# Side-chain chemistry of a minibinder against a Dojkabacteria peroxiredoxin

This site on the thioredoxin-dependent peroxiredoxin from Candidatus Dojkabacteria posed a mixed chemical problem. A methionine and a phenylalanine lay among several lysines, so a binder had to cover nonpolar surface right beside charged groups that are costly to remove from water. All structures and binding effects described here were predicted by computation, and none was measured.

Target sequence: MLQAGDKAPLDIQLDTESQPRKLRDLLGTYTVLYFYPKDNTPGCTVQACSLRDYKEEITKAGAQIIGVSKDGIKSHKNFREKHNLNFELWSDTDTELMKAFGTLVEKSMFGKKYLGTKRSTFLISPEGTIIKVWPDADPKDHGLEILTALKQETAT

Starting 66-residue minibinder: GNAFNAAEMAIVRAYVAEFLAQNGYSPDFIKAIRSEDMDMESMEYLFEENGVDFDKLNRYVIRKLQ

Modelled complex:
């Protein structure tokens, strides 16, 4: 998993509901980049709704929010509309961004292995440097947790 | 290496669907499990959402696979 002080991979392009995106497009502001396993599941919904509820304050503190999952664009659109999410979701169907961040985890079910998404959040500086990592993000109250950390980073 | 291939995944989906039907889960949930693009991670989250007894399901499917 990428650590604080590491350079974020800026040039991996992902599909979105509007136009293809990459982290280079977001330089000049702070970025809250979070990885979640699956649209419309209980934990992922709690996390997204918490971030939605704090989005205005996070924006005022100088950050934008990007959610990343393996789900396709159609699933993301339905997830955003169902829960009135107010930030972009990026589609990492080939897991290229997850591989670069190190957010894939090996899981086991039915005696066989598969790759899952580790729920994690990265705070990225306007210059593209990772400044804080939540390697096991708690979906509950996540928006407040992110806002608190962002205010600490921008207070000086 | 130690992952299910496409043919094995089809068999797994069938055994999971069989278990769910025997235990009275909704037809819509069973239909979702039978989807050709249903993968292991997606199944895991559907099991949590529907309150599936994972230990019982896991033993059932392993037994059916040998």
């Amino acid at each position: 998993m990428l650590q604080a002080g590491d350079k974020a991979p800026l040039d991996i392009q992902l599909d979105t509901e509007s136009q293809p995106r990459k982290l280079r497009d977001l330089l000049g502001t702070y970025t809250v980049l979070y990885f979640y396993p699956k649209d419309n599941t209980p934990g992922c919904t709690v996390q997204a709704c918490s971030l939605r509820d704090y989005k205005e304050e996070i924006t005022k503190a100088g950050a934008q929010i990007i959610g990343v999952s393996k789900d396709g664009i159609k699933s993301h659109k339905n997830f955003r509309e169902k829960h009135n999410l107010n930030f972009e979701l990026w589609s990492d169907t080939d897991t290229e961004l997850m591989k670069a961040f190190g957010t894939l985890v090996e899981k086991s079910m039915f005696g066989k292995k598969y790759l899952g998404t580790k729920r994690s959040t990265f705070l990225i500086s306007p210059e593209g440097t990772i400044i804080k990592v939540w390697p096991d993000a708690d979906p509950k109250d996540h928006g407040l947790e992110i806002l608190t950390a962002l205010k600490q980073e921008t207070a000086t | 290496g130690n992952a299910f291939n496409a043919a094995e995944m089809a068999i797994v989906r069938a055994y999971v669907a069989e278990f769910l039907a025997q235990n009275g889960y909704s037809p819509d949930f069973i239909k979702a499990i039978r989807s050709e693009d249903m993968d292991m991670e997606s199944m895991e989250y559907l099991f949590e959402e529907n309150g599936v007894d994972f230990d019982k399901l896991n033993r059932y499917v392993i037994r059916k696979l040998q």

Initially, binder helices 1, 3 and 4 surrounded target Phe110, helix 3 also met target Lys38, Lys70 and Lys107, and the N-terminal loop lay against target Lys112 and Lys113. Each design was made from the best so far, the incumbent, and compared with it.

## The Phe110 pocket and the N-terminal loop

Val61Tyr with Leu65Phe made the modelled interaction much weaker. In helix 4, Val61 had rested against target Phe110, while Leu65 only grazed it. No reliable binding geometry emerged, perhaps because the added rings crowded the pocket.

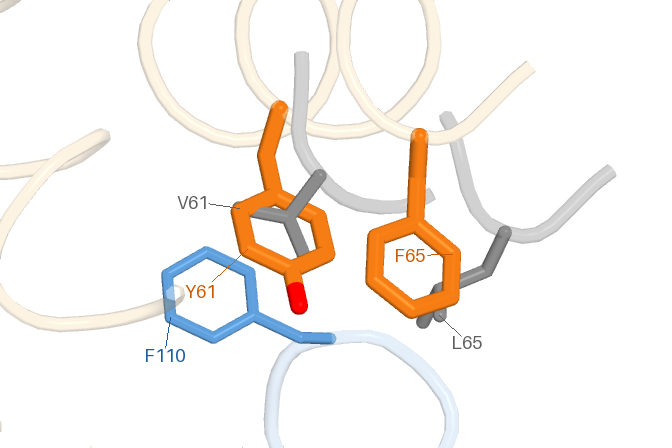
Val61Tyr and Leu65Phe beside target Phe110, with old side chains in gray, new ones in orange and target residues in blue. Here and below, any dashes link polar atoms that lie close in one sampled model; only those that persist from model to model count as bonds in the text.

Phe4Ile with Phe47Lys was computed to be favorable, and this design became the incumbent. Both positions gave up target Phe110. Ile4 stayed against target Lys112 and formed a backbone hydrogen bond with Lys113, while Lys47 in helix 3 kept contact with target Met109. Binder Glu8 and Glu41 gained salt bridges to target Lys112 and Lys107, respectively. These polar gains may have outweighed the lost packing, though neither replacement could be credited alone.

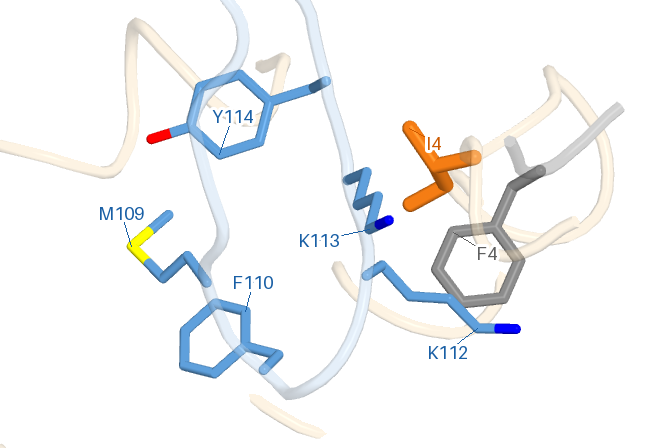
Phe4Ile with target Phe110, Lys112 and Lys113.

Combining Ala3Ser and Met40Gln greatly weakened the predicted interaction. Loop position 3 remained marginal. Met40 in helix 3 had lain against target Met109, Phe110 and Tyr114; glutamine kept the tyrosine contact but otherwise hydrogen-bonded to the target backbone at Met109 and Lys112. An amide was probably a poor substitute in this nonpolar cluster.

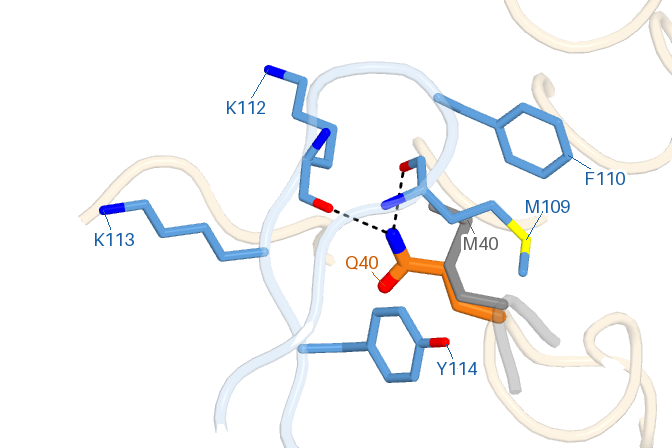
Met40Gln with target Met109, Phe110, Lys112 and Tyr114.

Ile4Arg with Val12Leu left the modelled interaction essentially unchanged and was not kept. Leu12 in helix 1 touched target Phe110 as valine had, whereas Arg4 found no lasting partner and binder Glu8 lost its salt bridge to target Lys112. Either these peripheral contacts mattered little, or new packing of binder Met43 against Phe110 compensated.

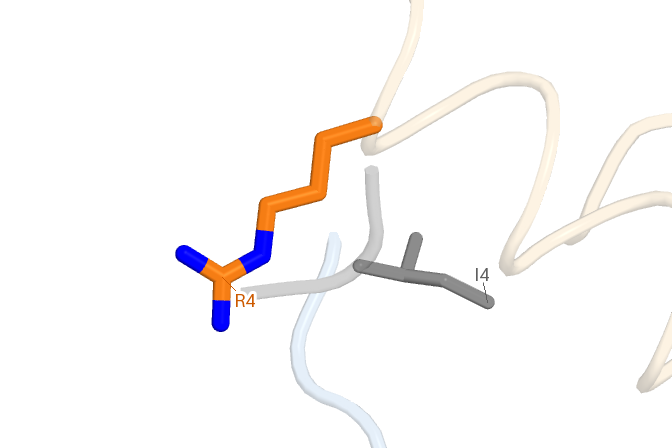
Ile4Arg, with the old binder superimposed on the new pose and no target residue near enough to draw.

## Helix 3 and its neighbors along the target strand

The pair Glu48Tyr and Leu57Ile was computed to be unfavorable. In helix 3, Tyr48 preserved contact with target Pro42 but lost the glutamate's hydrogen bond to the backbone of target Gly43. Ile57 in helix 4 still met target Phe110. The missing bond was a plausible cause, although isoleucine's branching may also have suited the helix less well.

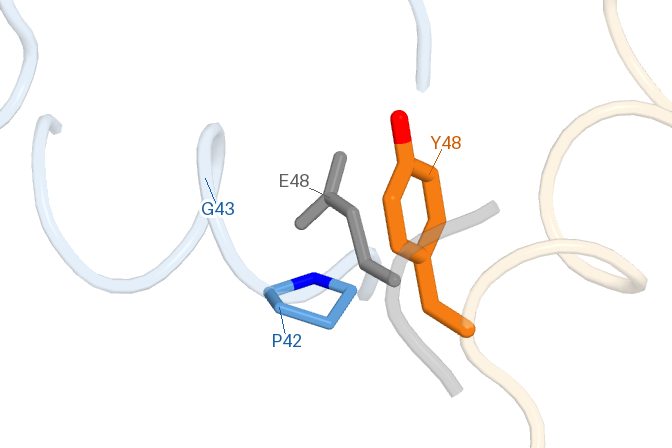
Glu48Tyr beside target Pro42 and Gly43.

With Glu44Arg and Phe54Leu, the modelled interaction became weaker. Glu44 in helix 3 had formed a salt bridge with target Lys107 and a hydrogen bond with Tyr114; arginine instead reached the target's Ser108 backbone and Met109. In helix 4, Phe54 had covered target Met109 and Phe110, but leucine scarcely reached Met109. Lost charge pairing and thinner packing could both have contributed.

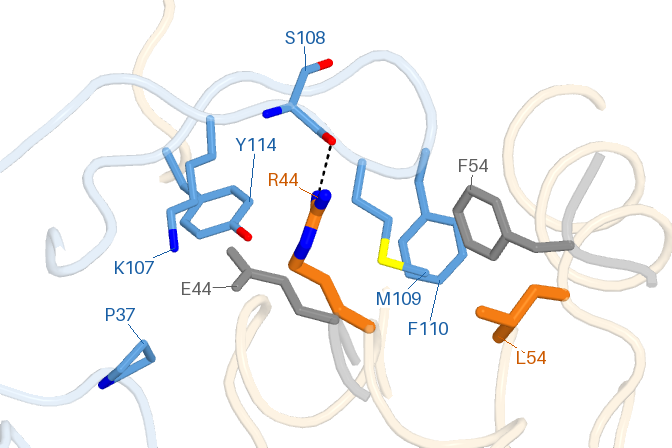
Glu44Arg and Phe54Leu with target Lys107, Ser108, Met109, Phe110 and Tyr114.

Glu44Leu with Tyr45Gly weakened predicted binding. Leu44 exchanged the polar bonds to target Lys107 and Tyr114 for packing against Met109. Gly45 lost the tyrosine's contact with target Thr41 and only brushed Pro42. Glycine's flexibility might also have destabilized helix 3.

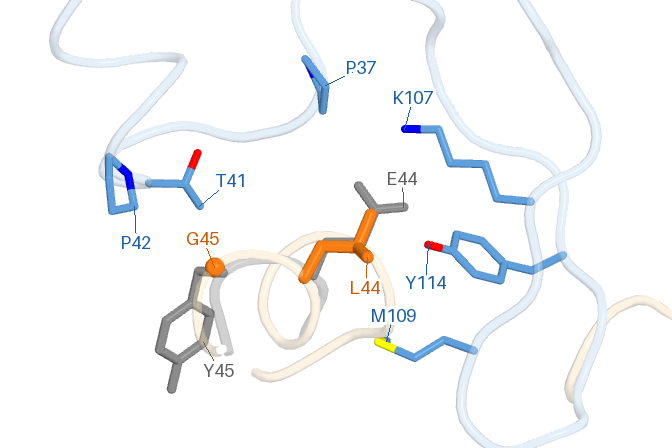
Glu44Leu and Tyr45Gly with target Thr41, Pro42, Lys107, Met109 and Tyr114.

The design carrying Glu8His and Glu44Asn was computed to be strongly unfavorable and could not be placed reliably on the target. Glu8 in helix 1 had paired with target Lys112, and Glu44 with target Lys107. Largely neutral replacements presumably removed attraction to both lysines at once.

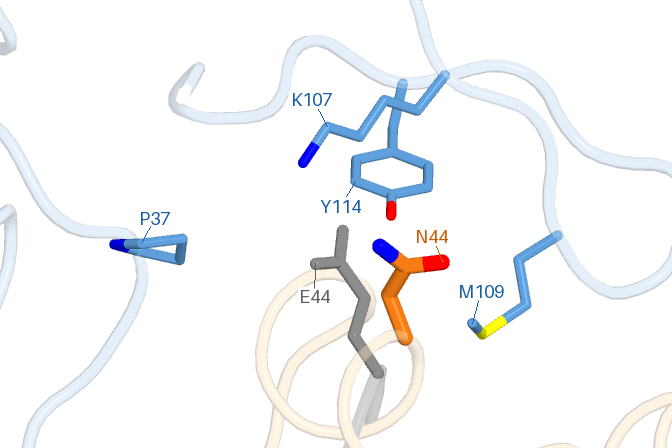
Glu44Asn with target Lys107, Met109 and Tyr114.

Glu44Leu together with Glu48Arg gave a far weaker modelled interaction, with no dependable pose. The glutamates had bonded to target Lys107, Tyr114 and the Gly43 backbone. Removing both acids and adding a cation probably left helix 3 poorly matched to the lysine-rich surface.

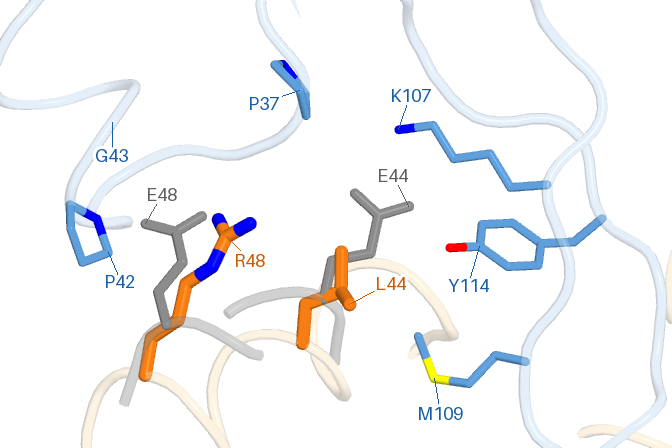
Glu44Leu and Glu48Arg with target Pro42, Gly43, Lys107 and Tyr114.

For Glu44Ala with Glu48Asp, the computed effect was severely unfavorable, and the bound arrangement was uncertain. Alanine could not pair with target Lys107, and the shorter aspartate may have failed to reach target Gly43. Retaining an acid at position 48 was not enough in this combination.

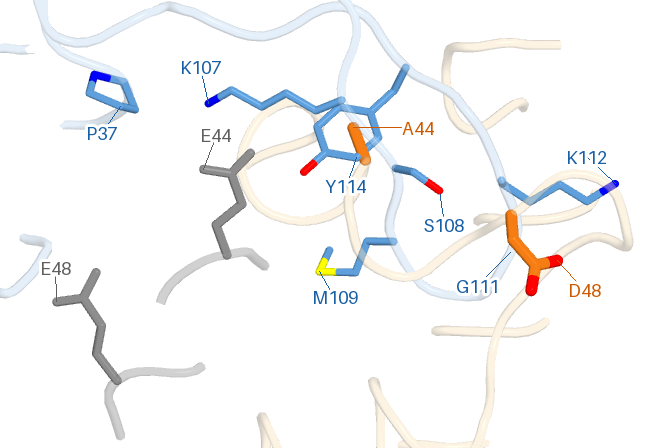
Glu44Ala and Glu48Asp superimposed on the earlier pose, with target Lys107, Met109 and Tyr114.

Glu8Lys and Met40Phe sharply weakened the modelled interaction, leaving no trustworthy pose. Lys8 put a positive charge where an acid had paired with target Lys112. Phe40 put a rigid ring where flexible methionine had fitted among target Met109, Phe110 and Tyr114. Repulsion, crowding or both may have been responsible.

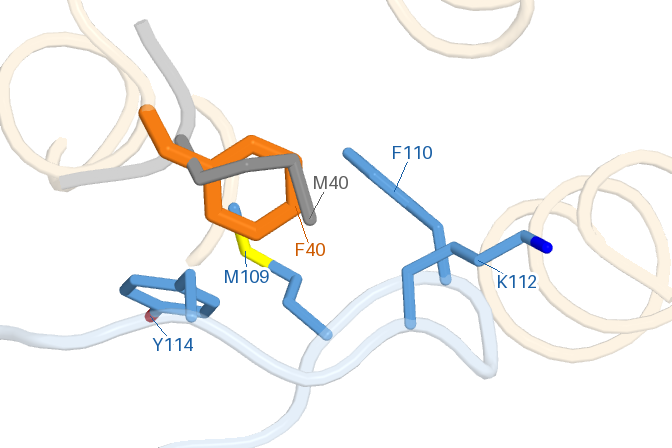
Met40Phe superimposed on the earlier pose, with target Met109, Phe110, Lys112 and Tyr114.

## The binder loops and the start of helix 3

Asn2Arg with Asp39Tyr was computed to be highly unfavorable and yielded no well-defined complex. Asn2 had shared a backbone hydrogen bond with target Lys113, while Asp39, in the loop before helix 3, had no persistent partner. Those contacts explained little, although both replacements made the binder more positive near a basic site.

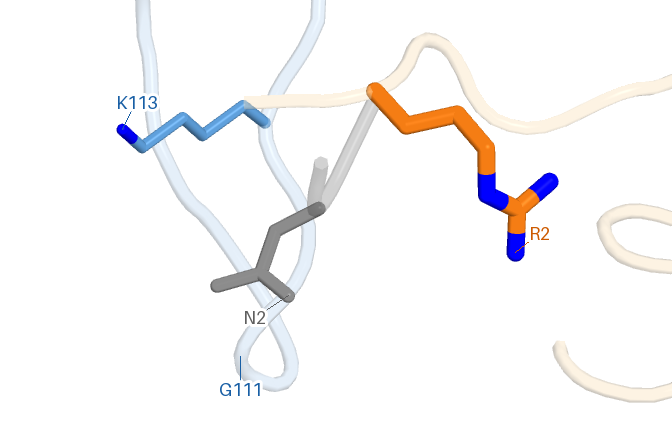
Asn2Arg superimposed on the earlier pose, with target Gly111 and Lys113.

After Val12Ile and Glu41Arg, the predicted interaction was weaker. Ile12 maintained contact with target Phe110. Glu41 had bridged target Lys70 and Lys107 and hydrogen-bonded to Thr117; arginine lost these bonds and brought its positive charge close to Lys70. The charge reversal was the likelier cause.

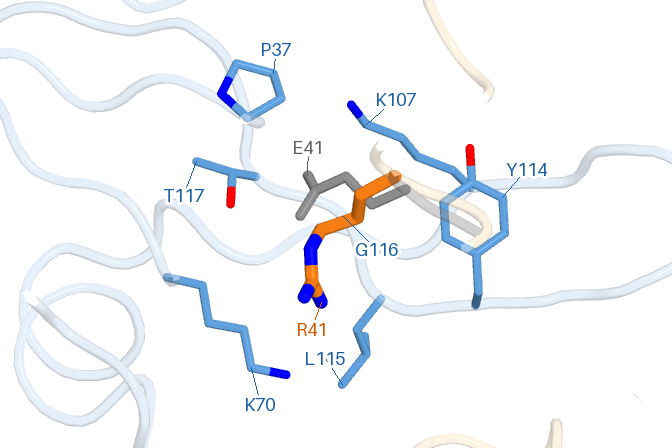
Glu41Arg with target Lys70, Lys107, Gly116 and Thr117.

Met38Ala with Glu41Asp made the modelled interaction stronger, and this design became the incumbent. Binder loop position 38 had no stable target contact before or after. Asp41 retained the salt bridges to target Lys70 and Lys107 and the hydrogen bond to the Thr117 backbone. Target Lys38 lost its bond to binder Ser42 but gained a hydrogen bond to the binder's Asp37 backbone and a salt bridge with Asp39, while binder Glu44 let go of target Tyr114. The smaller side chains may together have let the acidic loop settle closer.

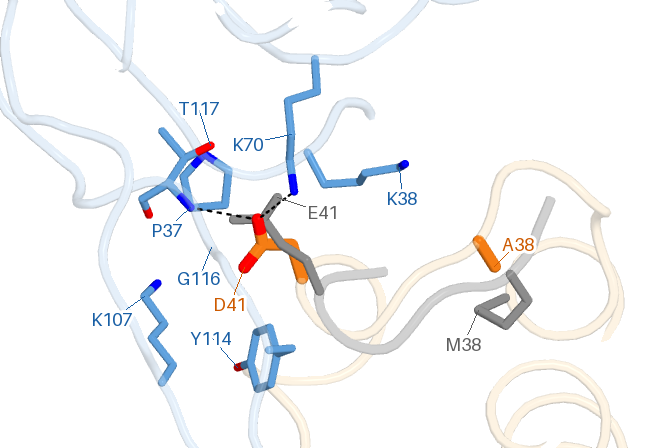
Glu41Asp and Met38Ala with target Lys38, Lys70, Lys107 and Thr117.

## The strands flanking target Phe110

Ile4Thr with Lys47Tyr left the modelled interaction much weaker and the pose unresolved. Ile4 had engaged target Lys112 and the Lys113 backbone. Lys47 had lain along target Met109 and, in this incumbent, hydrogen-bonded to the Ser108 backbone. Tyrosine may have been unable to reproduce that arrangement, but its effect could not be separated from threonine's.

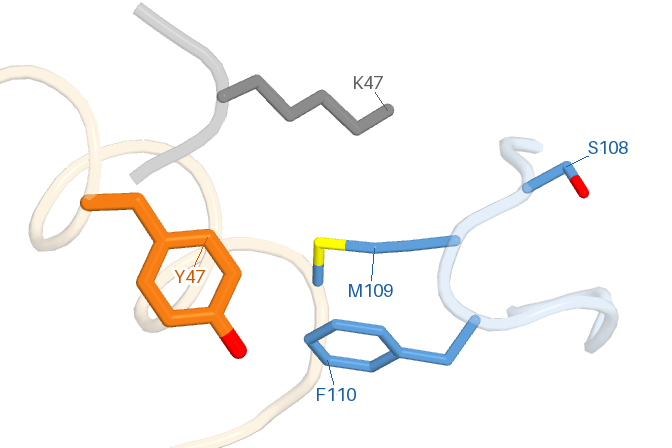
Lys47Tyr superimposed on the earlier pose, with target Ser108, Met109 and Phe110.

Ile4Met with Glu44Met was computed to be very unfavorable. Met4 still touched target Lys112 but lacked the backbone bond to Lys113. Met44 lay against target Lys107, Met109 and Tyr114 without the salt bridge, and binder Lys47 lost its hold on target Ser108 and Met109. Added nonpolar contact apparently did not repay these losses.

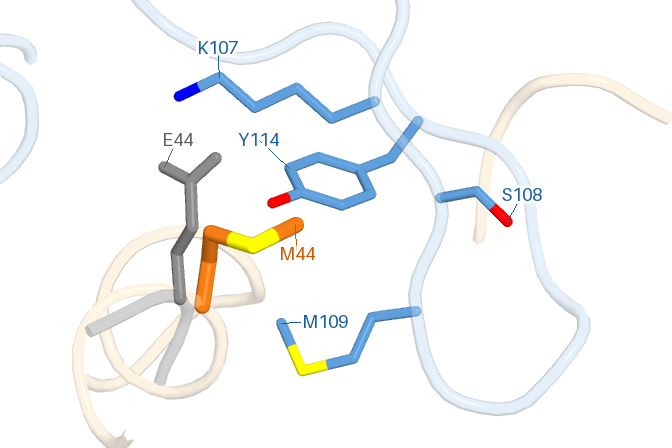
Glu44Met with target Lys107, Ser108, Met109 and Tyr114.

## The interface as a whole

The best design carried Phe4Ile, Met38Ala, Glu41Asp and Phe47Lys. Its interface was predicted with confidence, and its modelled interaction was far stronger than that of the starting design.

Final sequence: GNAINAAEMAIVRAYVAEFLAQNGYSPDFIKAIRSEDADMDSMEYLKEENGVDFDKLNRYVIRKLQ

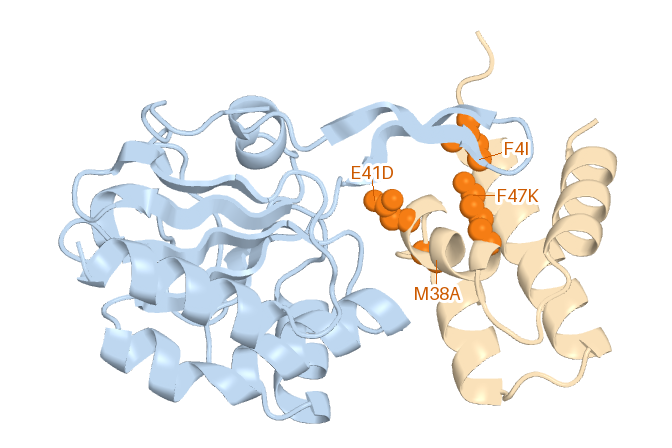
The final complex, with the target in pale blue, the binder in pale orange and the side chains that differ from the start as orange spheres.

The predictions favored a nonpolar pocket around target Phe110, built from binder Val12, Val16, Met40, Phe54, Leu57, Val61 and Ile62, with Asn58 bonding to the target backbone. Designs with glutamine or phenylalanine at position 40, leucine at 54, or aromatic rings at 61 and 65 all fared worse. At the rim, the favored combination was Ile4 against target Lys112 and Lys47 along target Met109.

Beside that pocket, the predictions favored acids facing the target's lysines: Asp41 between Lys70 and Lys107, Glu44 at Lys107, Asp39 at Lys38 and Lys70, and, less decisively, Glu8 at Lys112. Every design that replaced Glu44 or Glu48 had weaker predicted binding, although replacements always came in pairs, so individual roles remained inferences. Overall, the predictions favored keeping these carboxylates, avoiding neutral or positive residues in their place, and preserving the pocket's nonpolar fit.